User: The target is a DUF1508 domain-containing protein from Micromonosporaceae.

Target sequence: MTRVLPSPTELQWAFDEANKEAVGVAPGWFRAWPTAGEKWSVVNVRGATQIIVNHSREDDRHPNSWTVRALFGSHAVELRVGPYDTKEEATLVAQAVLSVAYAEIPR

Starting nanobody, numbered sequentially along the chain: QVQLQESGGGLVQAGGSLRLSCAASGRTSSIFYMGWFRKAPGKEREFVAAINLEYGSTYYADSVKGRFAFSRDNAKNTVYLQMNSLKPEDTAVYYCVAIDQFYSSDSEVPLKPYWGQGTQVTVSS

In silico complex, binder last:
């Protein structure tokens, strides 16, 4: 299966999206949508077992869209990036989130 | 599934050099990121150097710029970290990381980080 390379403009857009939600006080921290009743939360993406780009269901927080989630064992947390209209957009942003988290790219 | 094997660690005197290698095996064609982190006793794991394989950009922590050089084999399965002008504060276990995007379905795209087991670098004064 051949992977389609993103353009430089698409890559810059994806990094900008990721950096909007990165928390600058420590490496790997990103804003996340809270569990019910909370105002905000942050998670450390370096602690996630994987990042999942996921098409949401009608009863999800952002229905019928593409979201980026961090999985911690069996617990999934939706990151504040997005939501996005397409799988391709969400995938580029998820790759950027991981690149920022693991490369400590300056904001 | 991806397996990472680091090599090249050891004991060296300050001012010396070492070259770390990280060989990736298994399902490697969908890896989009490879990099190096290090962990010293009593400190948090620290980013060292990385490459984004999607467009070839490289990144270095400020503490290693000009002293460490990241490179990759054109076969794309092995990355290297050339460490020059080593200092005692470079002492750490060095870990290779690769991030894989193996699968894409109509509803889900998982992206998984994989870590090597680490190789010890010790710089004596």
């Amino acid at each position: 299966m051949t992977r389609v390379l993103p353009s430089p403009t698409e890559l810059q857009w994806a990094f900008d999206e990721a950096n909007k939600e990165a928390v600058g006080v420590a490496p790997g921290w990103f804003r996340a949508w809270p569990t019910a009743g909370e105002k905000w939360s942050v998670v450390n993406v370096r602690g996630a077992t994987q990042i999942i780009v996921n098409h949401s269901r009608e009863d999800d927080r952002h229905p019928n869209s593409w979201t980026v989630r961090a999985l911690f064992g069996s617990h999934a947390v939706e990151l504040r990036v997005g939501p996005y209209d397409t799988k391709e957009e969400a995938t580029l942003v998820a790759q950027a989130v991981l690149s920022v988290a693991y490369a400590e790219i300056p904001r | 599934q991806v397996q990472l094997q680091e090599s090249g660690g050891g004991l060296v005197q300050a001012g010396g050099s070492l070259r770390l290698s990280c060989a990736a095996s298994g399902r490697t064609s969908s890896i989009f990121y490879m990099g190096w982190f290090r962990k010293a006793p009593g400190k948090e794991r620290e980013f060292v150097a990385a490459i984004n394989l999607e467009y070839g950009s490289t990144y270095y922590a400020d503490s290693v710029k000009g002293r460490f050089a990241f490179s990759r084999d054109n076969a794309k399965n092995t990355v290297y970290l050339q460490m020059n002008s080593l200092k005692p504060e470079d002492t750490a276990v060095y870990y290779c990381v690769a991030i894989d995007q193996f699968y894409s379905s109509d509803s889900e795209v998982p992206l998984k980080p994989y870590w090597g087991q680490g190789t010890q670098v010790t710089v004596s004064s």

The structures and effects discussed here come from a structural model, so they are plausible predictions that no measurement has verified.

Would P113S be preferred over the starting nanobody for engaging the target?

Reply: No, the starting design is predicted to bind far better and remains the incumbent. P113, in CDR3, rests against target Y102, whereas the serine mutant has no reliable docked arrangement. Proline offers a nonpolar ring and restricts the backbone, and either property may matter here.

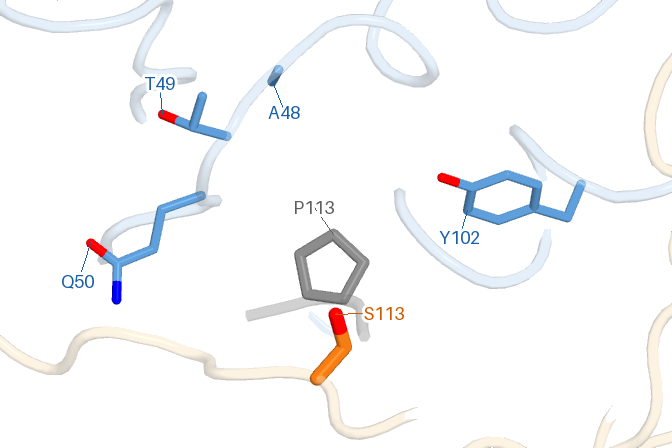
P113S near target Q50 and Y102, with the old side chain gray, the new one orange and target residues blue. Dashes in these pictures mark polar contacts in a single prediction; only those that persist from model to model count as bonds in the text.

User: Does Y103E with P110R weaken or strengthen the association?

Reply: It strengthens it in the model, and this mutant becomes the incumbent. In CDR3, Y103 has no lasting contact, while E103 forms a salt bridge with target K87. P110 only grazes the target, while the longer R110 hydrogen-bonds to target Q50 and lies against I52. These gains apparently outweigh losses that include the backbone hydrogen bonds from binder S30 and I31 to target R3, though neither replacement can take sole credit.

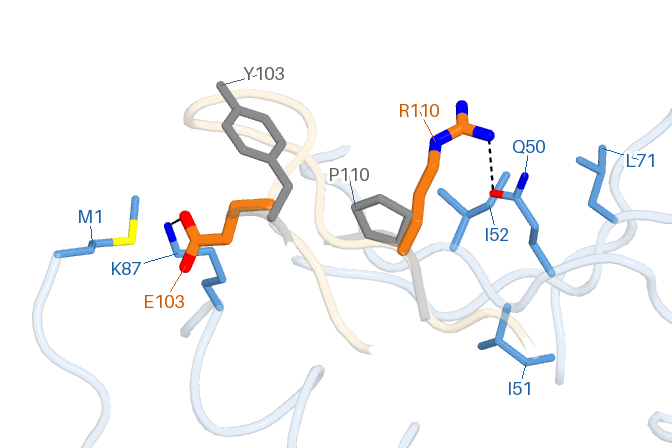
Y103E and P110R with target Q50, I52 and K87.

User: Summarise the binding consequence of V109L with K112S.

Reply: Reduced binding is predicted, so the incumbent stays. CDR3 position 109 keeps its backbone pairing with target V53, but the larger leucine touches target V53 and T91 instead of K87. S112 swaps lysine's packing against target Q50 for a hydrogen bond. These exchanges don't obviously explain the decline.

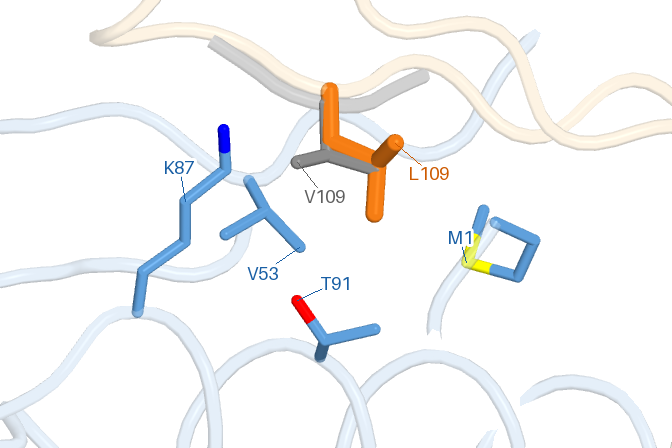
V109L among target V53, K87 and T91.

User: Can I order E103G with E108M without worrying about losing binding?

Reply: No, predicted binding drops, and neither replacement is kept. Glycine removes the salt bridge to target K87. Further along CDR3, M108 retains glutamate's contact with target I52 and adds N54, while binder R110 and K112 lose some packing. The missing charge pair is a plausible cause, but it isn't tested alone.

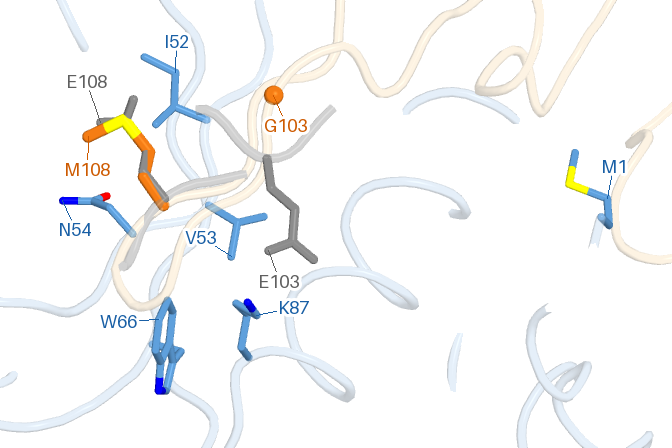
E103G and E108M with target I52, N54 and K87.

User: Is the interaction likely to be reinforced by Y33V with E54N?

Reply: No, it is likely to be badly undermined, and the incumbent stands. In CDR1, Y33 leans on target S99, whereas the short valine finds no stable partner. In CDR2, E54 forms a salt bridge with target R3 and touches L5, but neutral asparagine only brushes R3. Either loss could contribute.

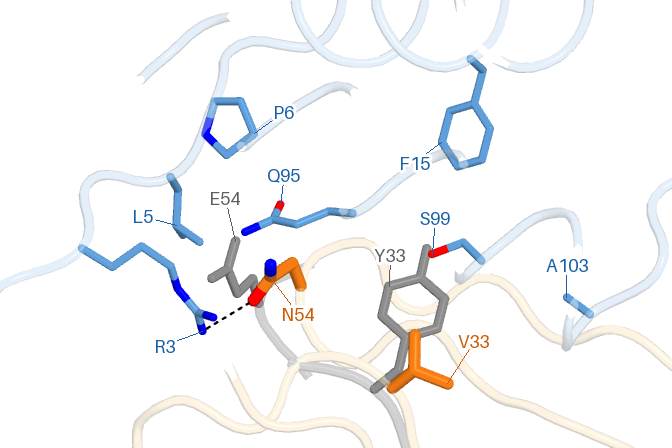
Y33V and E54N with target R3, L5 and S99.

User: Would V109A with P113H be preferred over the incumbent?

Reply: No, the incumbent is predicted to bind far better. A109 keeps the backbone bond to target V53 but no longer reaches K87. H113 still touches target Y102 and adds L98, yet the nanobody shifts, and binder I99 loses its own contact with Y102. This suggests that simply touching that tyrosine from position 113 isn't enough, although alanine may share the blame.

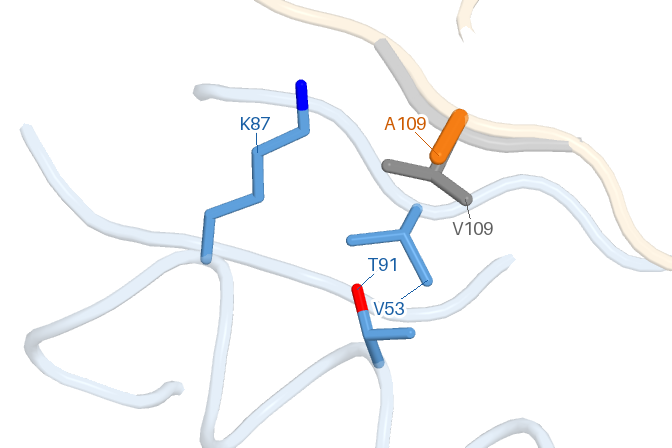
V109A beside target V53, K87 and T91.

User: Does L111I with P113T weaken or strengthen the association?

Reply: The prediction is a severe weakening, so both are dropped. L111, in CDR3, pairs its backbone with target I51 and nestles against helix residues A94, Q95 and L98. Isoleucine keeps the pairing but trades Q95 for side-chain contact with I51, while T113 only skims target T49 and Y102. Both new residues branch close to the backbone, which may fit poorly here.

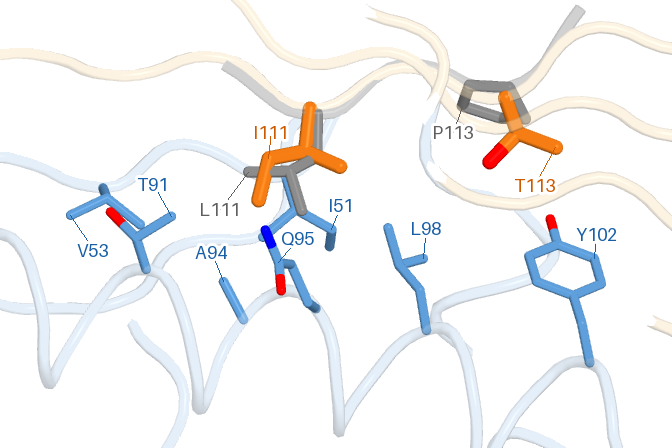
L111I and P113T with target I51, Q95, L98 and Y102.

User: What is the binding consequence of Y33F?

Reply: Enhanced binding is predicted, making this the new incumbent. Where tyrosine touches only target S99, phenylalanine also meets Y102 and A103. Binder Y59 gains contact with target A103, and L111 with target I51. Removing the hydroxyl probably lets the ring settle more closely against this largely nonpolar stretch of helix.

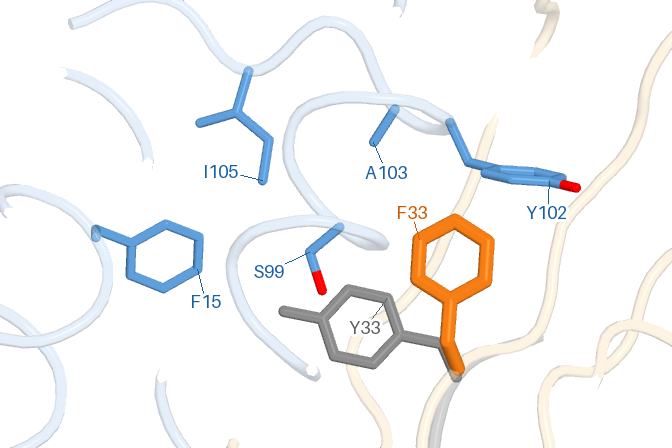
Y33F beside target S99, Y102 and A103.

User: Can I order E108Y with P113L and expect to keep binding?

Reply: No, binding likely drops sharply, and the incumbent stays. E108 lies along target I52 and N54, and P113 against Y102, but the mutant has no dependable pose to compare. Since replacing the proline alone with serine has a similar effect, the bulky tyrosine need not be responsible.

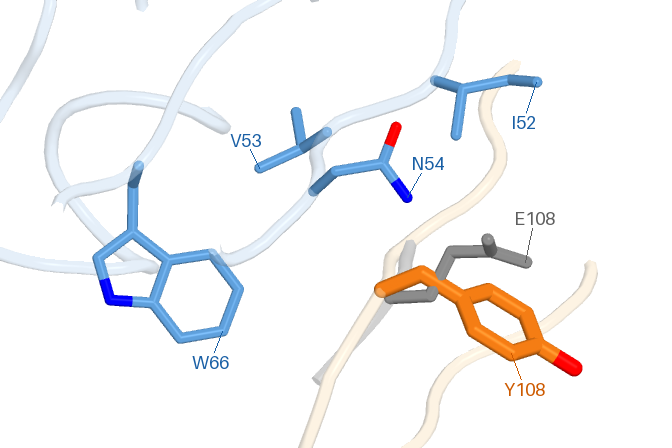
E108Y near target I52, N54 and W66.

User: Is the interaction likely to be reinforced by F33S with E108I?

Reply: No, it is predicted to be heavily undermined, so neither is adopted. Serine gives up the ring's contacts with target S99, Y102 and A103, and I108 makes only glancing contact with the target strand around I52. The nanobody moves, with framework residues F37 and F47 losing target R46 and E104, respectively. As with valine, a small residue at 33 may leave the helix unsupported.

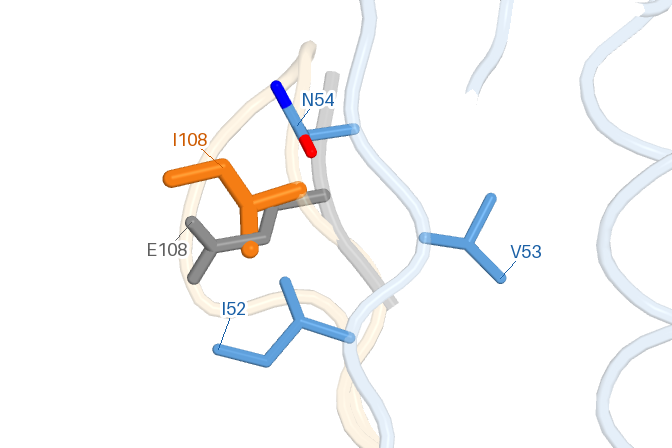
E108I alongside target I52, V53 and N54.

User: Would Y59N be preferred over the incumbent?

Reply: No, the incumbent is expected to bind better. Y59, in CDR2, covers target A103 and I105, whereas asparagine scarcely reaches A103. This nonpolar patch at the end of the helix seems to suit a broad ring better than a short polar group.

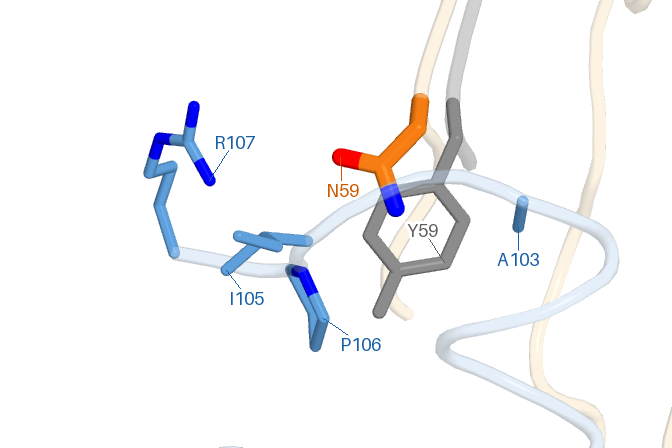
Y59N near target A103 and I105.

User: Does E54D with Y55K weaken or strengthen the association?

Reply: It is predicted to strengthen it, and the pair joins the incumbent. The shorter D54 preserves the salt bridge to target R3 and touches P6 and L11 in place of L5. Next to it in CDR2, K55 keeps tyrosine's contact with target L11 and adds F15, presumably through its hydrocarbon stem. Binder N52 also gains a hydrogen bond to target S99. The loop may sit better overall, but the two contributions can't be separated.

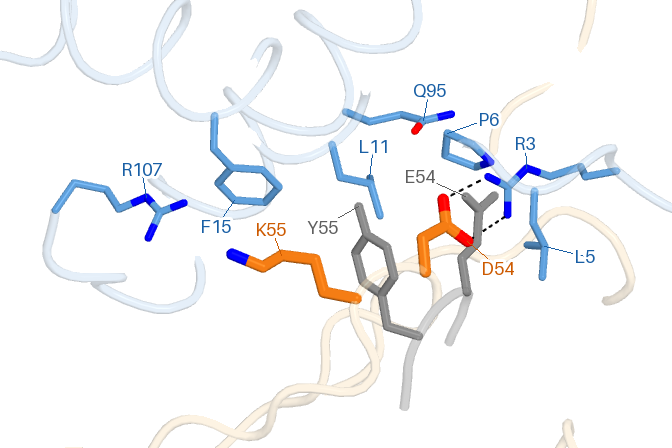
E54D and Y55K with target R3, P6, L11 and F15.

User: Summarise what F32I does to binding.

Reply: Greatly reduced binding is predicted, so phenylalanine stays. F32, in CDR1, spans target Q95 and L98, while isoleucine reaches only Q95. The pose changes, and neighbouring binder F33 loses its hold on target S99, Y102 and A103. The ring at 32 therefore seems to help position CDR1 in a way that isoleucine's hydrophobicity alone cannot.

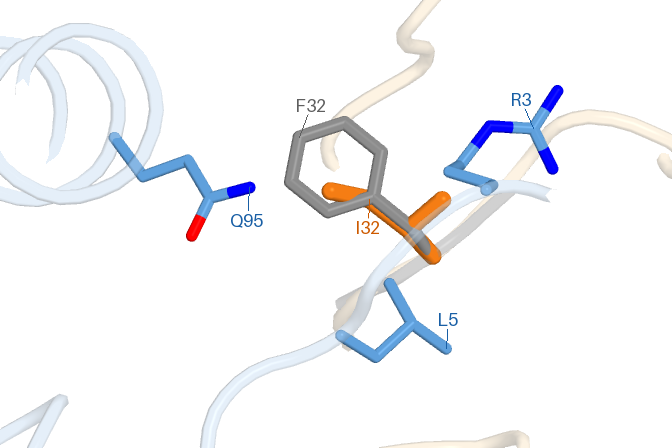
F32I near target R3, L5 and Q95, with the old binder overlaid on the new pose.

User: Can I order F33N with Y59I without risking binding?

Reply: No, a steep drop is predicted, and the incumbent holds. N33 leaves target S99, Y102 and A103 and merely grazes Q95. I59 moves from target A103 and I105 to the stretch from L5 to P8, and binder F32 comes away from the helix too. These new contacts reflect a displaced nanobody, plausibly because two aromatic supports are removed together.

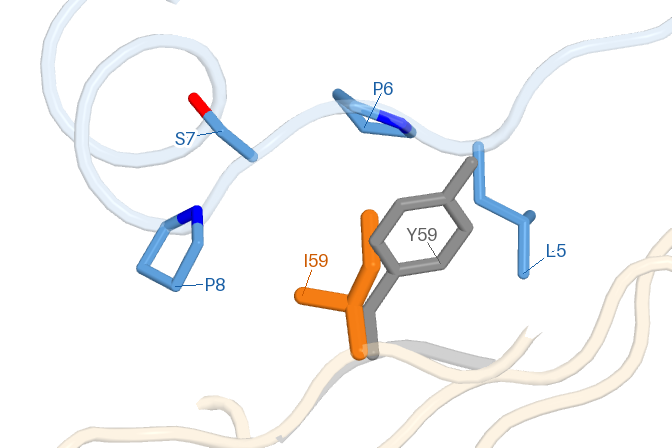
Y59I by target L5, P6, S7 and P8, with the old binder overlaid on the new pose.

User: Is the interaction likely to be reinforced by S30L?

Reply: No, it is likely left about as it is, and serine is retained. S30, in CDR1, hardly meets target R3, while leucine rests against it. Extra contact with this probably flexible end of the target seems to be worth little.

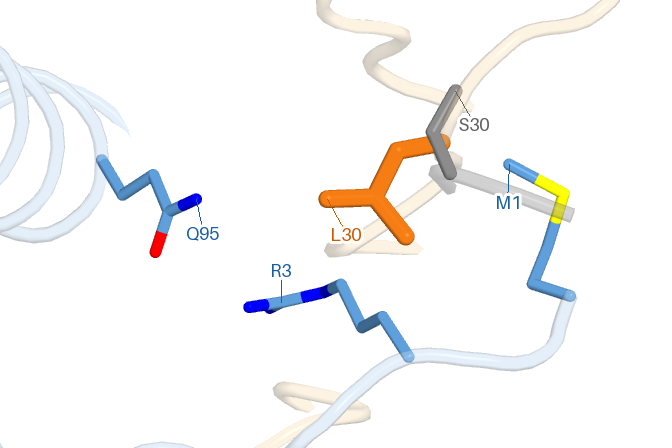
S30L near target M1, R3 and Q95.

User: Would N52D with L111I be preferred over the incumbent?

Reply: No, the model strongly favors the incumbent. In CDR2, D52 loses asparagine's hydrogen bond to target S99, perhaps because aspartate cannot donate one and brings an unpaired charge. I111 keeps its backbone bond but loses packing against target I51 and L98, and binder F32 also loses L98. Isoleucine at 111 again accompanies a large decline, though it is never tested alone.

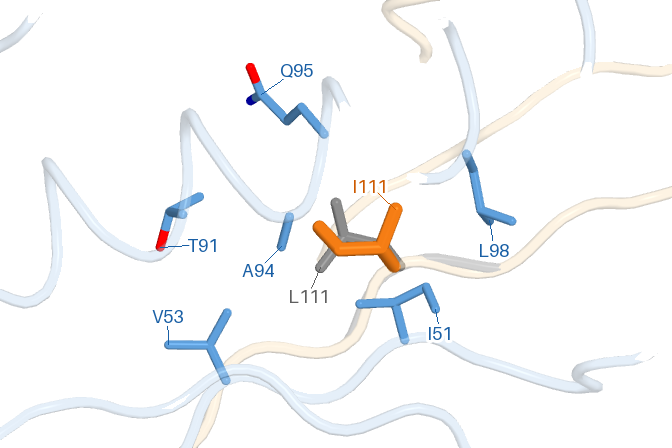
L111I among target I51, A94, Q95 and L98.

User: Does D54Q weaken or strengthen the association?

Reply: It does neither appreciably in the prediction, so aspartate stays. Glutamine gives up the salt bridge to target R3 and the contact with P6, keeps L11, and hydrogen-bonds to target Q95. The salt bridge thus appears replaceable, at least when another polar contact is available.

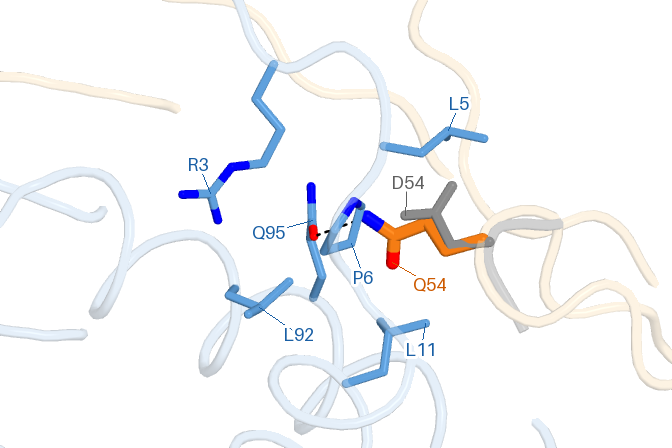
D54Q with target R3, P6, L11 and Q95.

User: Which design comes out best overall?

Reply: The one carrying Y33F, E54D, Y55K, Y103E and P110R, which has a confidently modelled interface and is predicted to bind far better than the start.

Its sequence is: QVQLQESGGGLVQAGGSLRLSCAASGRTSSIFFMGWFRKAPGKEREFVAAINLDKGSTYYADSVKGRFAFSRDNAKNTVYLQMNSLKPEDTAVYYCVAIDQFESSDSEVRLKPYWGQGTQVTVSS

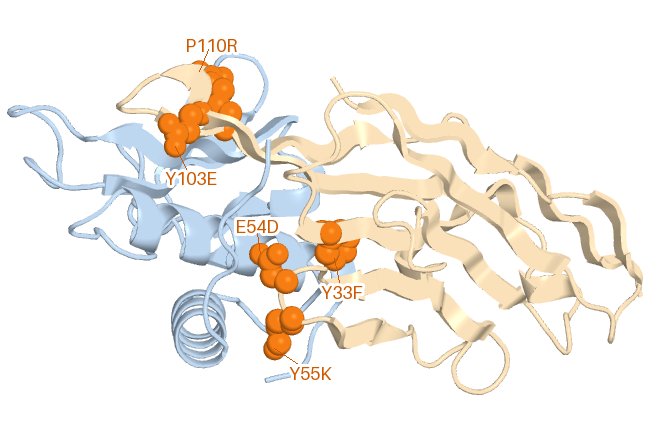
The final complex, with the target pale blue, the binder pale orange and side chains that differ from the start as orange spheres.

User: What does this target want from a binder?

Reply: The predictions favor nonpolar cover along the target helix from A94 to A103. That means phenylalanine at binder positions 32 and 33, tyrosine at 59 over target A103 and I105, and proline at 113 against target Y102, which binder F37, I99 and W115 also surround.

They also favor a CDR3 whose backbone pairs with the target's I51 to H55 strand through binder S107, V109 and L111, with the leucine reaching across to the helix. Around this core, the preferred designs have E103 opposite target K87, R110 at target Q50, neutral N52 at target S99, and D54 with K55 near target L11, though these preferences rest on paired replacements. Position 54 also accepts glutamine, and 30 accepts leucine.

The predictions argue against replacing P113, putting small residues at 33, or giving up the rings at 32 and 59. With less certainty, they also disfavor isoleucine at 111, a negative charge at 52, and resizing V109.